Designing a minibinder for a Dipteronia jacalin-type lectin domain

The binder covers a patch where the target's two chain ends lie beside a loop, presenting backbone edges, hydrophobic side chains and a neighbouring glutamate and arginine. The target is a jacalin-type lectin domain-containing protein from Dipteronia, possibly just one domain of it. All structures and binding outcomes here come from computation, not measurement.

Target sequence: METVNIGLWGDDQNGDTWDFPPPSTDSSLKEIYIEYGEIVNLLRFTSIDNKTGATTTSGTFGGPGVKNATASIKVPTEYLISISGTTKPDTKSGHVVIESLTFNPSDNTKPPYGPYGPTPPTGSDFKVPIERGKVVGFFGRQIKGGHITAIGSHVIP

Starting binder, 89 residues: MLRLVILVRPPSDPSQPPTEVMRVELDPSTSDDGTYVHSKRAKYKLADGRERTAYVELRYRVDAEGRVTIQSIRFSDDISVALAIEPVD

Binder strand 5 makes backbone hydrogen bonds with target N5 and G7, and strand 6 with target P129, E131 and R132. Strand 1 reaches target V4 and E131. Each mutant is built from, and compared with, the working design, the best so far. Substitutions are always in the binder, and the residues they touch are the target's.

1. Problem: A82 rests against target P129 and E131, while L83 touches I130 and bonds to the loop backbone. What does A82D/L83M do? Solution: It is predicted to impair binding and is dropped. D82 brings a negative charge close to E131, and M83 loses the I130 contact and the backbone bond to R132. Repulsion and poorer packing may both contribute.

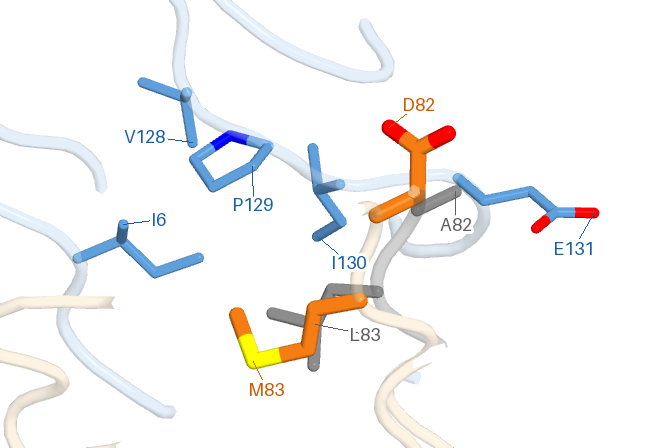
A82D/L83M near target P129, I130 and E131, with old side chains gray, new ones orange and target residues blue. Dashes in these pictures mark polar contacts in a single prediction; only those that persist from model to model count as bonds in the text.

2. Problem: How does A82F/L83E fare at the same positions along target P129 to R132? Solution: It ranks far lower, and no reliable binding arrangement emerges. A charge replacing the leucine against I130 is a plausible cause, though the bulky phenylalanine could also interfere.

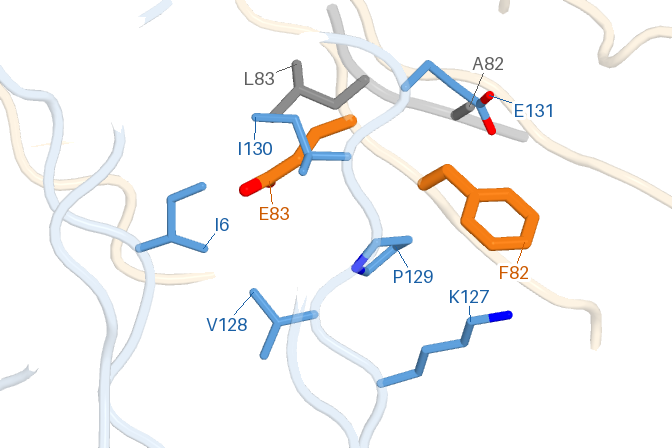
A82F/L83E beside target I6 and the stretch from K127 to E131.

3. Problem: R9 forms a salt bridge with target E131, I70 touches V4 and I6, Q71 grazes G7 and W9, and I85 meets V4, V155 and P157. What follows from R9N/I70L/Q71V/I85V? Solution: A predicted loss. The salt bridge and position 70's backbone bond to G7 disappear. V85 picks up I156, but neither it nor L70 packs against target V4, suggesting a looser hydrophobic fit.

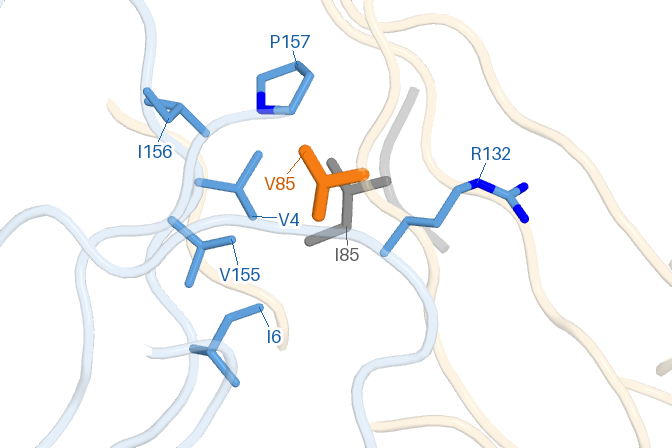
I85V among target V4, R132, V155, I156 and P157.

4. Problem: I70 lies on target V4 and I6, A84 skims E131 and R132, E86 pairs with R132, and P87 meets P157. What about I70L/A84P/E86D/P87Y? Solution: This mutant is predicted to impair binding greatly, and its placement is uncertain. Proline lacks an amide hydrogen and may distort strand 6, but no substitution is isolated.

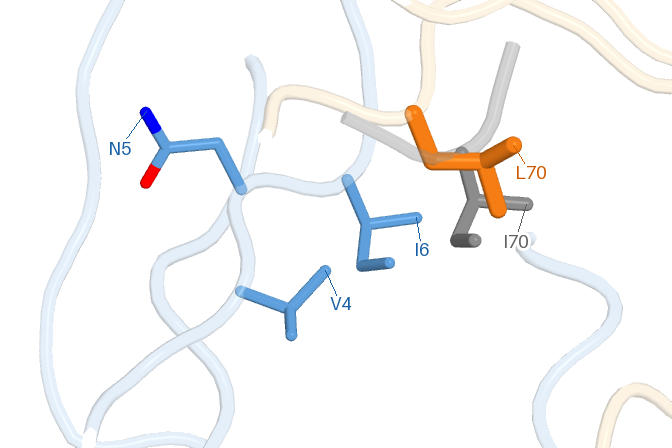
I70L with target V4, N5 and I6.

5. Problem: I70L/V81E changes that same isoleucine and a valine that just reaches target P129. How does it compare? Solution: It ranks far lower. L70 keeps its backbone bonds and I6 but leaves target V4, and binder A82 loses P129. Isoleucine's branching may fit better here, although the new charge at 81, still marginal to the interface, could matter too.

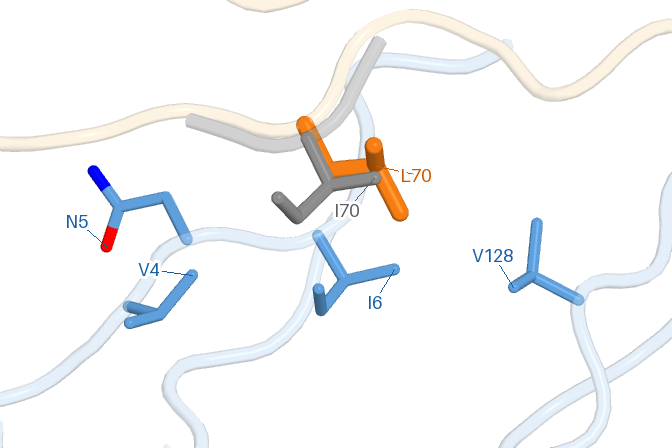
I70L with target V4, N5, I6 and V128.

6. Problem: Binder L4, R67 and F75 make no lasting target contact, while A82 touches P129 and E131. What comes of L4V/R67N/F75H/A82L? Solution: It is predicted to improve binding and becomes the working design. L82 lies against E131, binder L2 gains target T3 and P157, and L26 gains target V4. R9 loses its salt bridge and V68 its packing on target V4. Broader packing may outweigh these losses, but credit belongs to the four substitutions together.

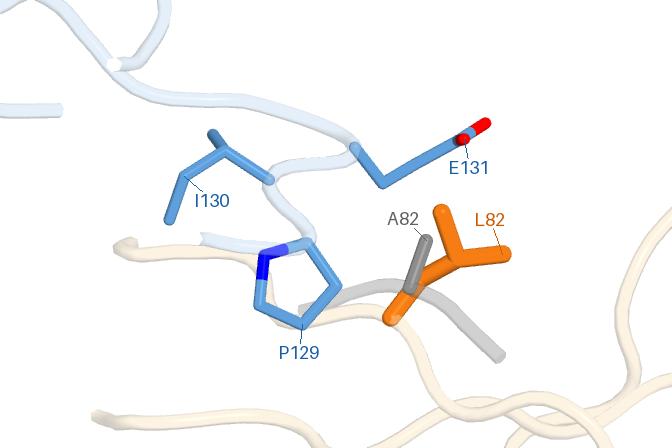
A82L beside target P129, I130 and E131.

7. Problem: V68 now contributes only a backbone bond to target N5, and E86 forms a salt bridge with R132. What does V68F/E86D change? Solution: It is predicted to stabilize the complex, and both substitutions are carried forward. Both interactions persist, while binder L83 loses its backbone bond to R132. The contacts do not explain the gain.

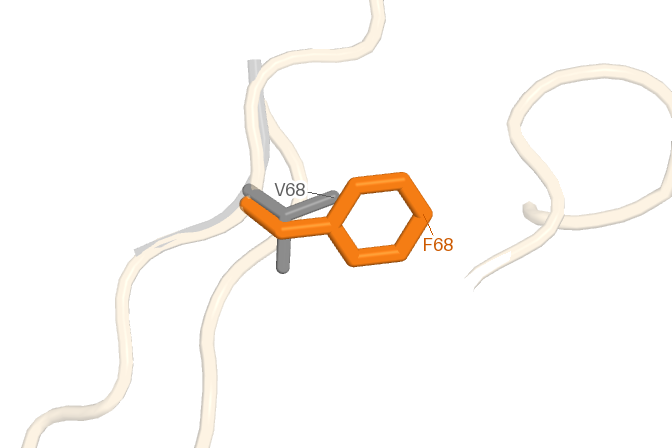
V68F, with no target residue near enough to be drawn.

8. Problem: L7 touches target E131, F68 bonds to N5, L82 now covers P129 and E131, and D86 pairs with R132. Where does L7A/F68L/L82F/D86F rank? Solution: Lower than the working design. L68 gains target V4, but A7 falls out of contact, F82 loses P129, and F86 touches R132 without a salt bridge. Binder L2 also sheds packing, so several losses probably add up.

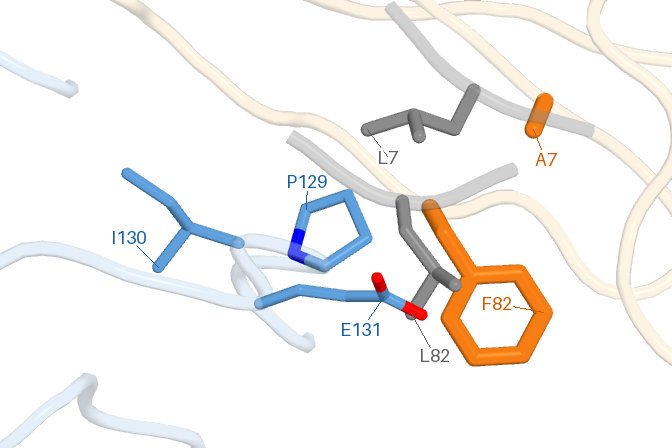
L7A/L82F near target P129, I130 and E131.

9. Problem: F68 bonds through its backbone to target N5, and Q71 brushes G7. What happens with F68V/Q71L? Solution: It is predicted to destabilize the complex. Those contacts remain, but binder L2, L26 and I85 lose target T3, V4 and I156, respectively. Phenylalanine might support the interface indirectly, though Q71L could equally be responsible.

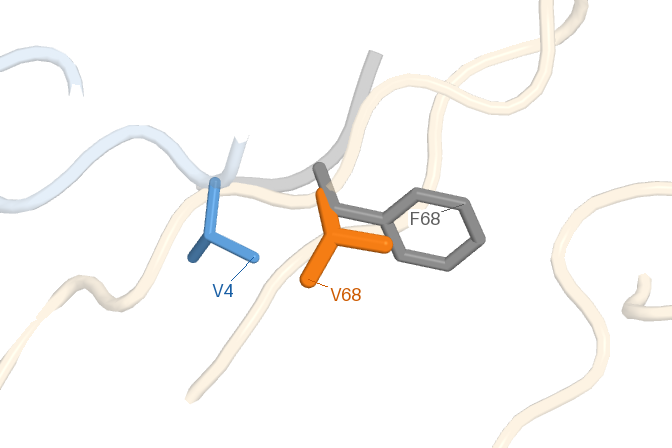
F68V near target V4.

10. Problem: L26 sits against target V4, and L82 against P129 and E131. How does L26Q/L82V do? Solution: It brings a predicted loss. V82 keeps both partners, while Q26 trades its packing for hydrogen bonds to target E2 and T3. Binder R9 regains its salt bridge, but L7 leaves E131 and T69 loses its hydrogen bond to N5. The new polar contacts apparently do not compensate.

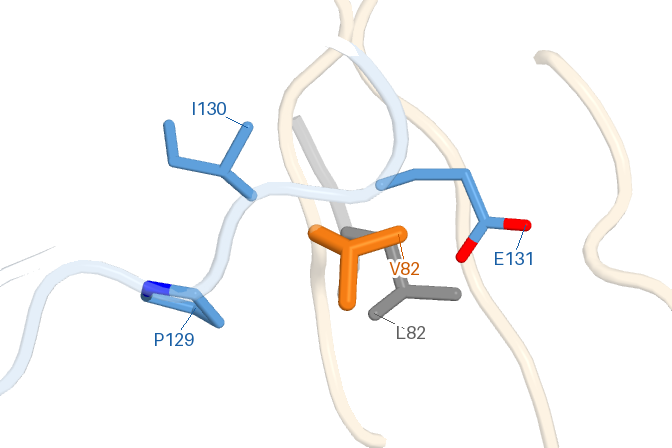
L82V beside target P129, I130 and E131.

11. Problem: I70 packs against target V4 and I6, Q71 grazes G7, A84 now meets R132, and P87 meets P157. What is the effect of I70A/Q71E/A84L/P87E? Solution: A large predicted loss, with no dependable model of the complex. Alanine probably leaves the space at position 70 underfilled, although the other substitutions may share the blame.

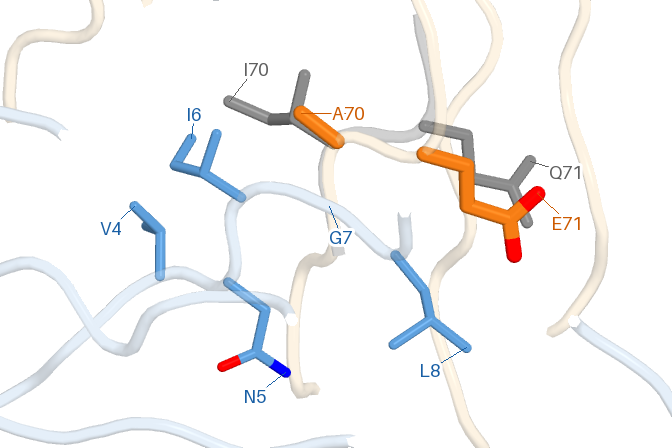
I70A/Q71E along target V4 to L8.

12. Problem: F68 bonds to target N5, Q71 skims G7, L82 covers P129 and E131, and D86 pairs with R132. What does F68Y/Q71Y/L82M/D86Q yield? Solution: It ranks lower. The tyrosines add no contacts, M82 loses P129, and neutral Q86 gives up the salt bridge. That missing charge pair may matter, as may binder I70 losing I6 and I85 losing V155.

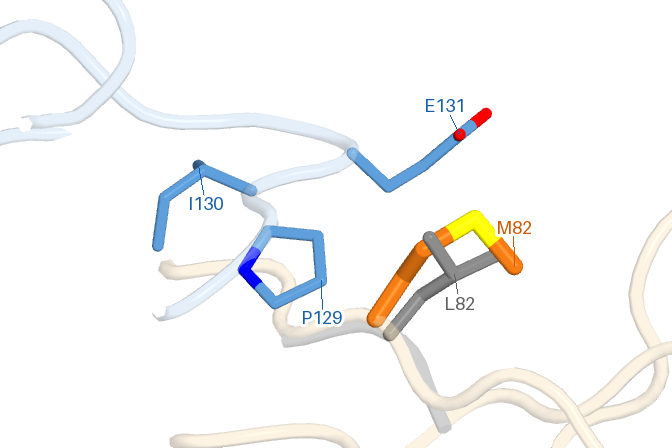
L82M beside target P129, I130 and E131.

13. Problem: L83 reaches target I6 and I130, and I85 nestles among V4, V155, I156 and P157. What about L83V/I85A? Solution: It is predicted to destabilize the complex greatly. The backbone bonds survive, but of these two residues' packing, only A85 against P157 remains. Backbone pairing seems insufficient without side chains long enough to fill the hydrophobic patch.

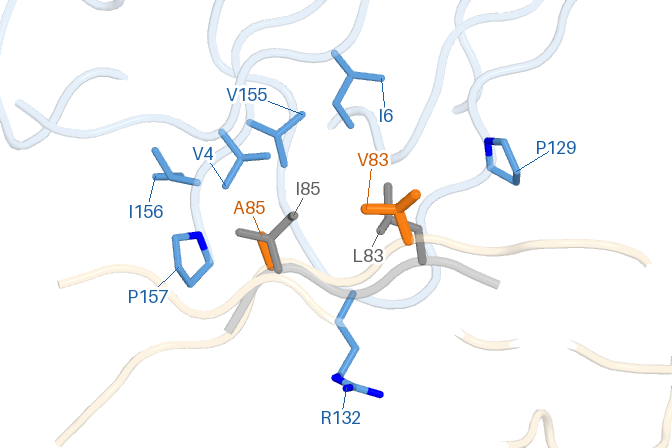
L83V/I85A with target V4, I6, P129, R132 and V155 to P157.

14. Problem: I70 covers target V4 and I6, and P87 leans on P157. How does I70S/P87I fare? Solution: It ranks far lower and cannot be placed with confidence. Small, polar serine is probably a poor match for those hydrophobic partners, though losing the proline may contribute.

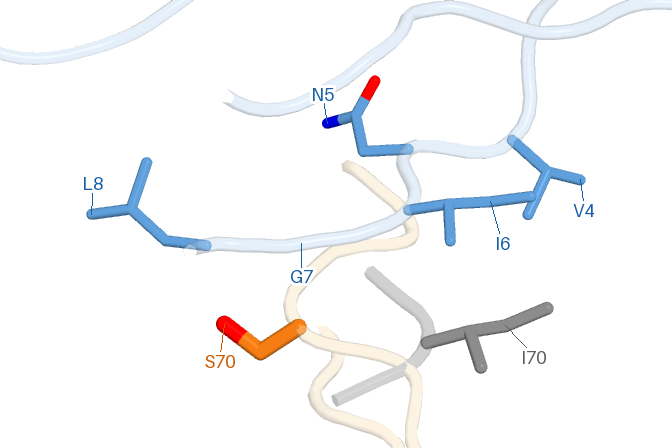
I70S laid onto the earlier design's pose, along target V4 to L8.

15. Problem: Binder L2 touches target E2, T3, V4 and P157, and L7 touches E131. What results from L2I/L7V? Solution: Binding is predicted to be greatly impaired. I2 loses target V4, as does binder L26, and V7 hardly reaches E131. Both replacements are still hydrophobic, so shape and reach appear to count.

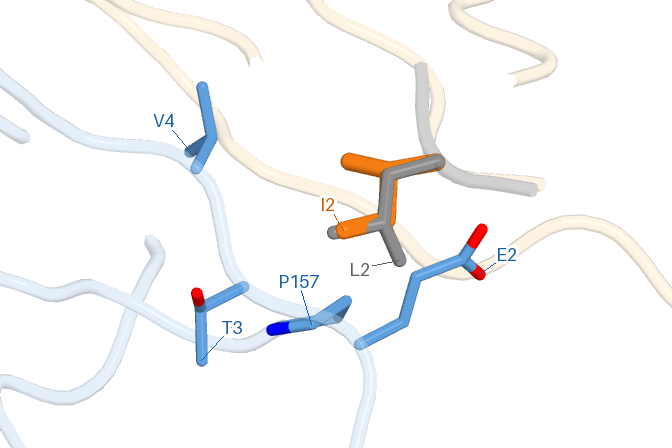
L2I among target E2, T3, V4 and P157.

16. Problem: Binder V5 grazes target R132, and L7 rests on E131. What does V5S/L7E do? Solution: It ranks lower. S5 makes no lasting contact, while E7 forms a salt bridge with R132 but sits near negatively charged E131. Repulsion may offset the new pairing, and serine may weaken the binder's strand.

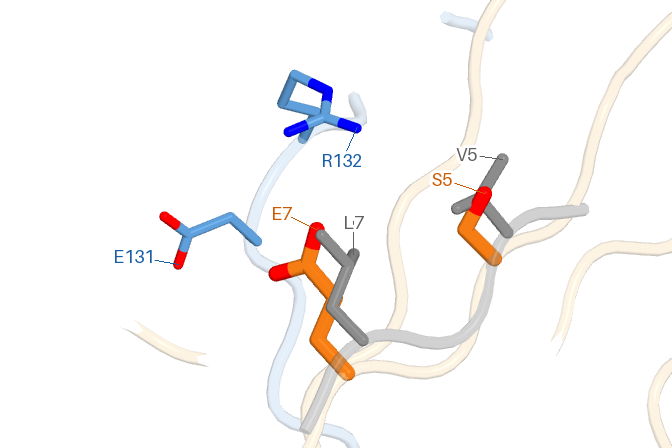
V5S/L7E near target E131 and R132.

17. Problem: L26 and I70 touch target V4, I70 and L83 touch I6, L83 also meets I130, and V81 brushes P129. What follows from L26A/I70K/V81R/L83D? Solution: The predicted loss is large, and no trustworthy arrangement is found. Charges at 70 and 83 would face hydrophobic surface, which probably cannot repay the cost of stripping away their water.

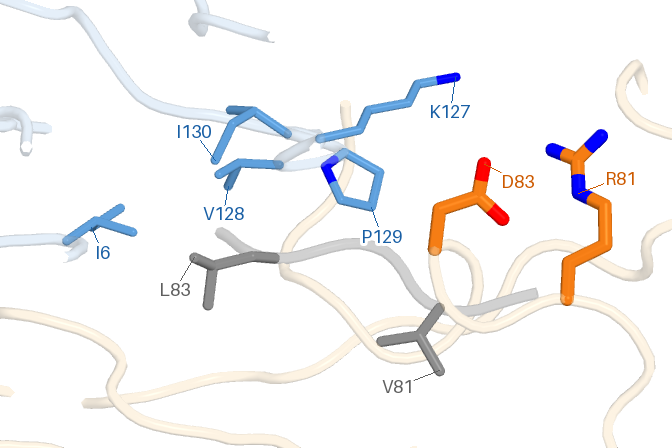
V81R/L83D laid onto the earlier design's pose, near target I6 and K127 to I130.

18. Problem: Binder L2 spans target E2, T3, V4 and P157, and L82 covers P129 and E131. Where does L2H/L82I rank? Solution: Far lower. I82 keeps both partners, while H2 bonds to the backbone of E2 but packs only against V4 and P157. Binder L7 loses E131, and I85 loses I156. Polar histidine may fit less well than leucine, though its effect is not isolated.

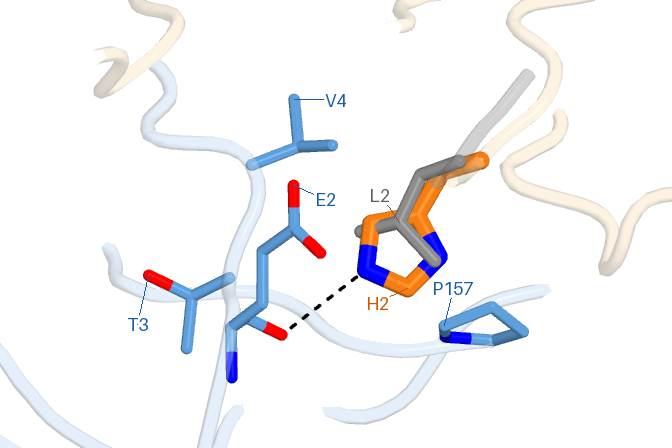
L2H among target E2, T3, V4 and P157.

The best design is mutant 7, which carries L4V/R67N/V68F/F75H/A82L/E86D and ranks far higher than the start.

Final sequence: MLRVVILVRPPSDPSQPPTEVMRVELDPSTSDDGTYVHSKRAKYKLADGRERTAYVELRYRVDAEGNFTIQSIRHSDDISVLLAIDPVD

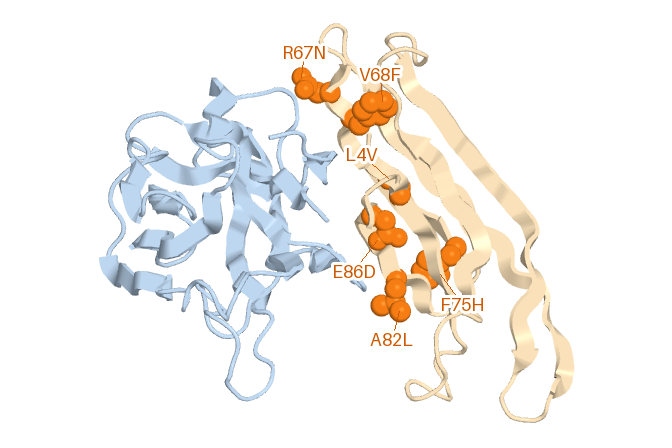
The final complex, with the target pale blue, the binder pale orange and side chains that differ from the start as orange spheres.

The predictions favor a binder that pairs its backbone with target N5, G7 and the P129 to R132 loop, and fills the surface between them with hydrophobic side chains. Binder I70, L83 and I85 appear to carry this interface, covering target V4, I6, I130 and V155 to P157. Around them, the favored design has leucines at 2 and 26 against the target's chain ends, leucines at 7 and 82 against E131, and an acidic residue at 86 for R132. It also has phenylalanine at 68, for reasons the contacts leave unclear.

Because substitutions always came in groups, these individual preferences are inferences. The predictions argue against shrinking or charging the central hydrophobic residues, placing negative charge beside target E131, trading packing for hydrogen bonds, and treating leucine and isoleucine as interchangeable.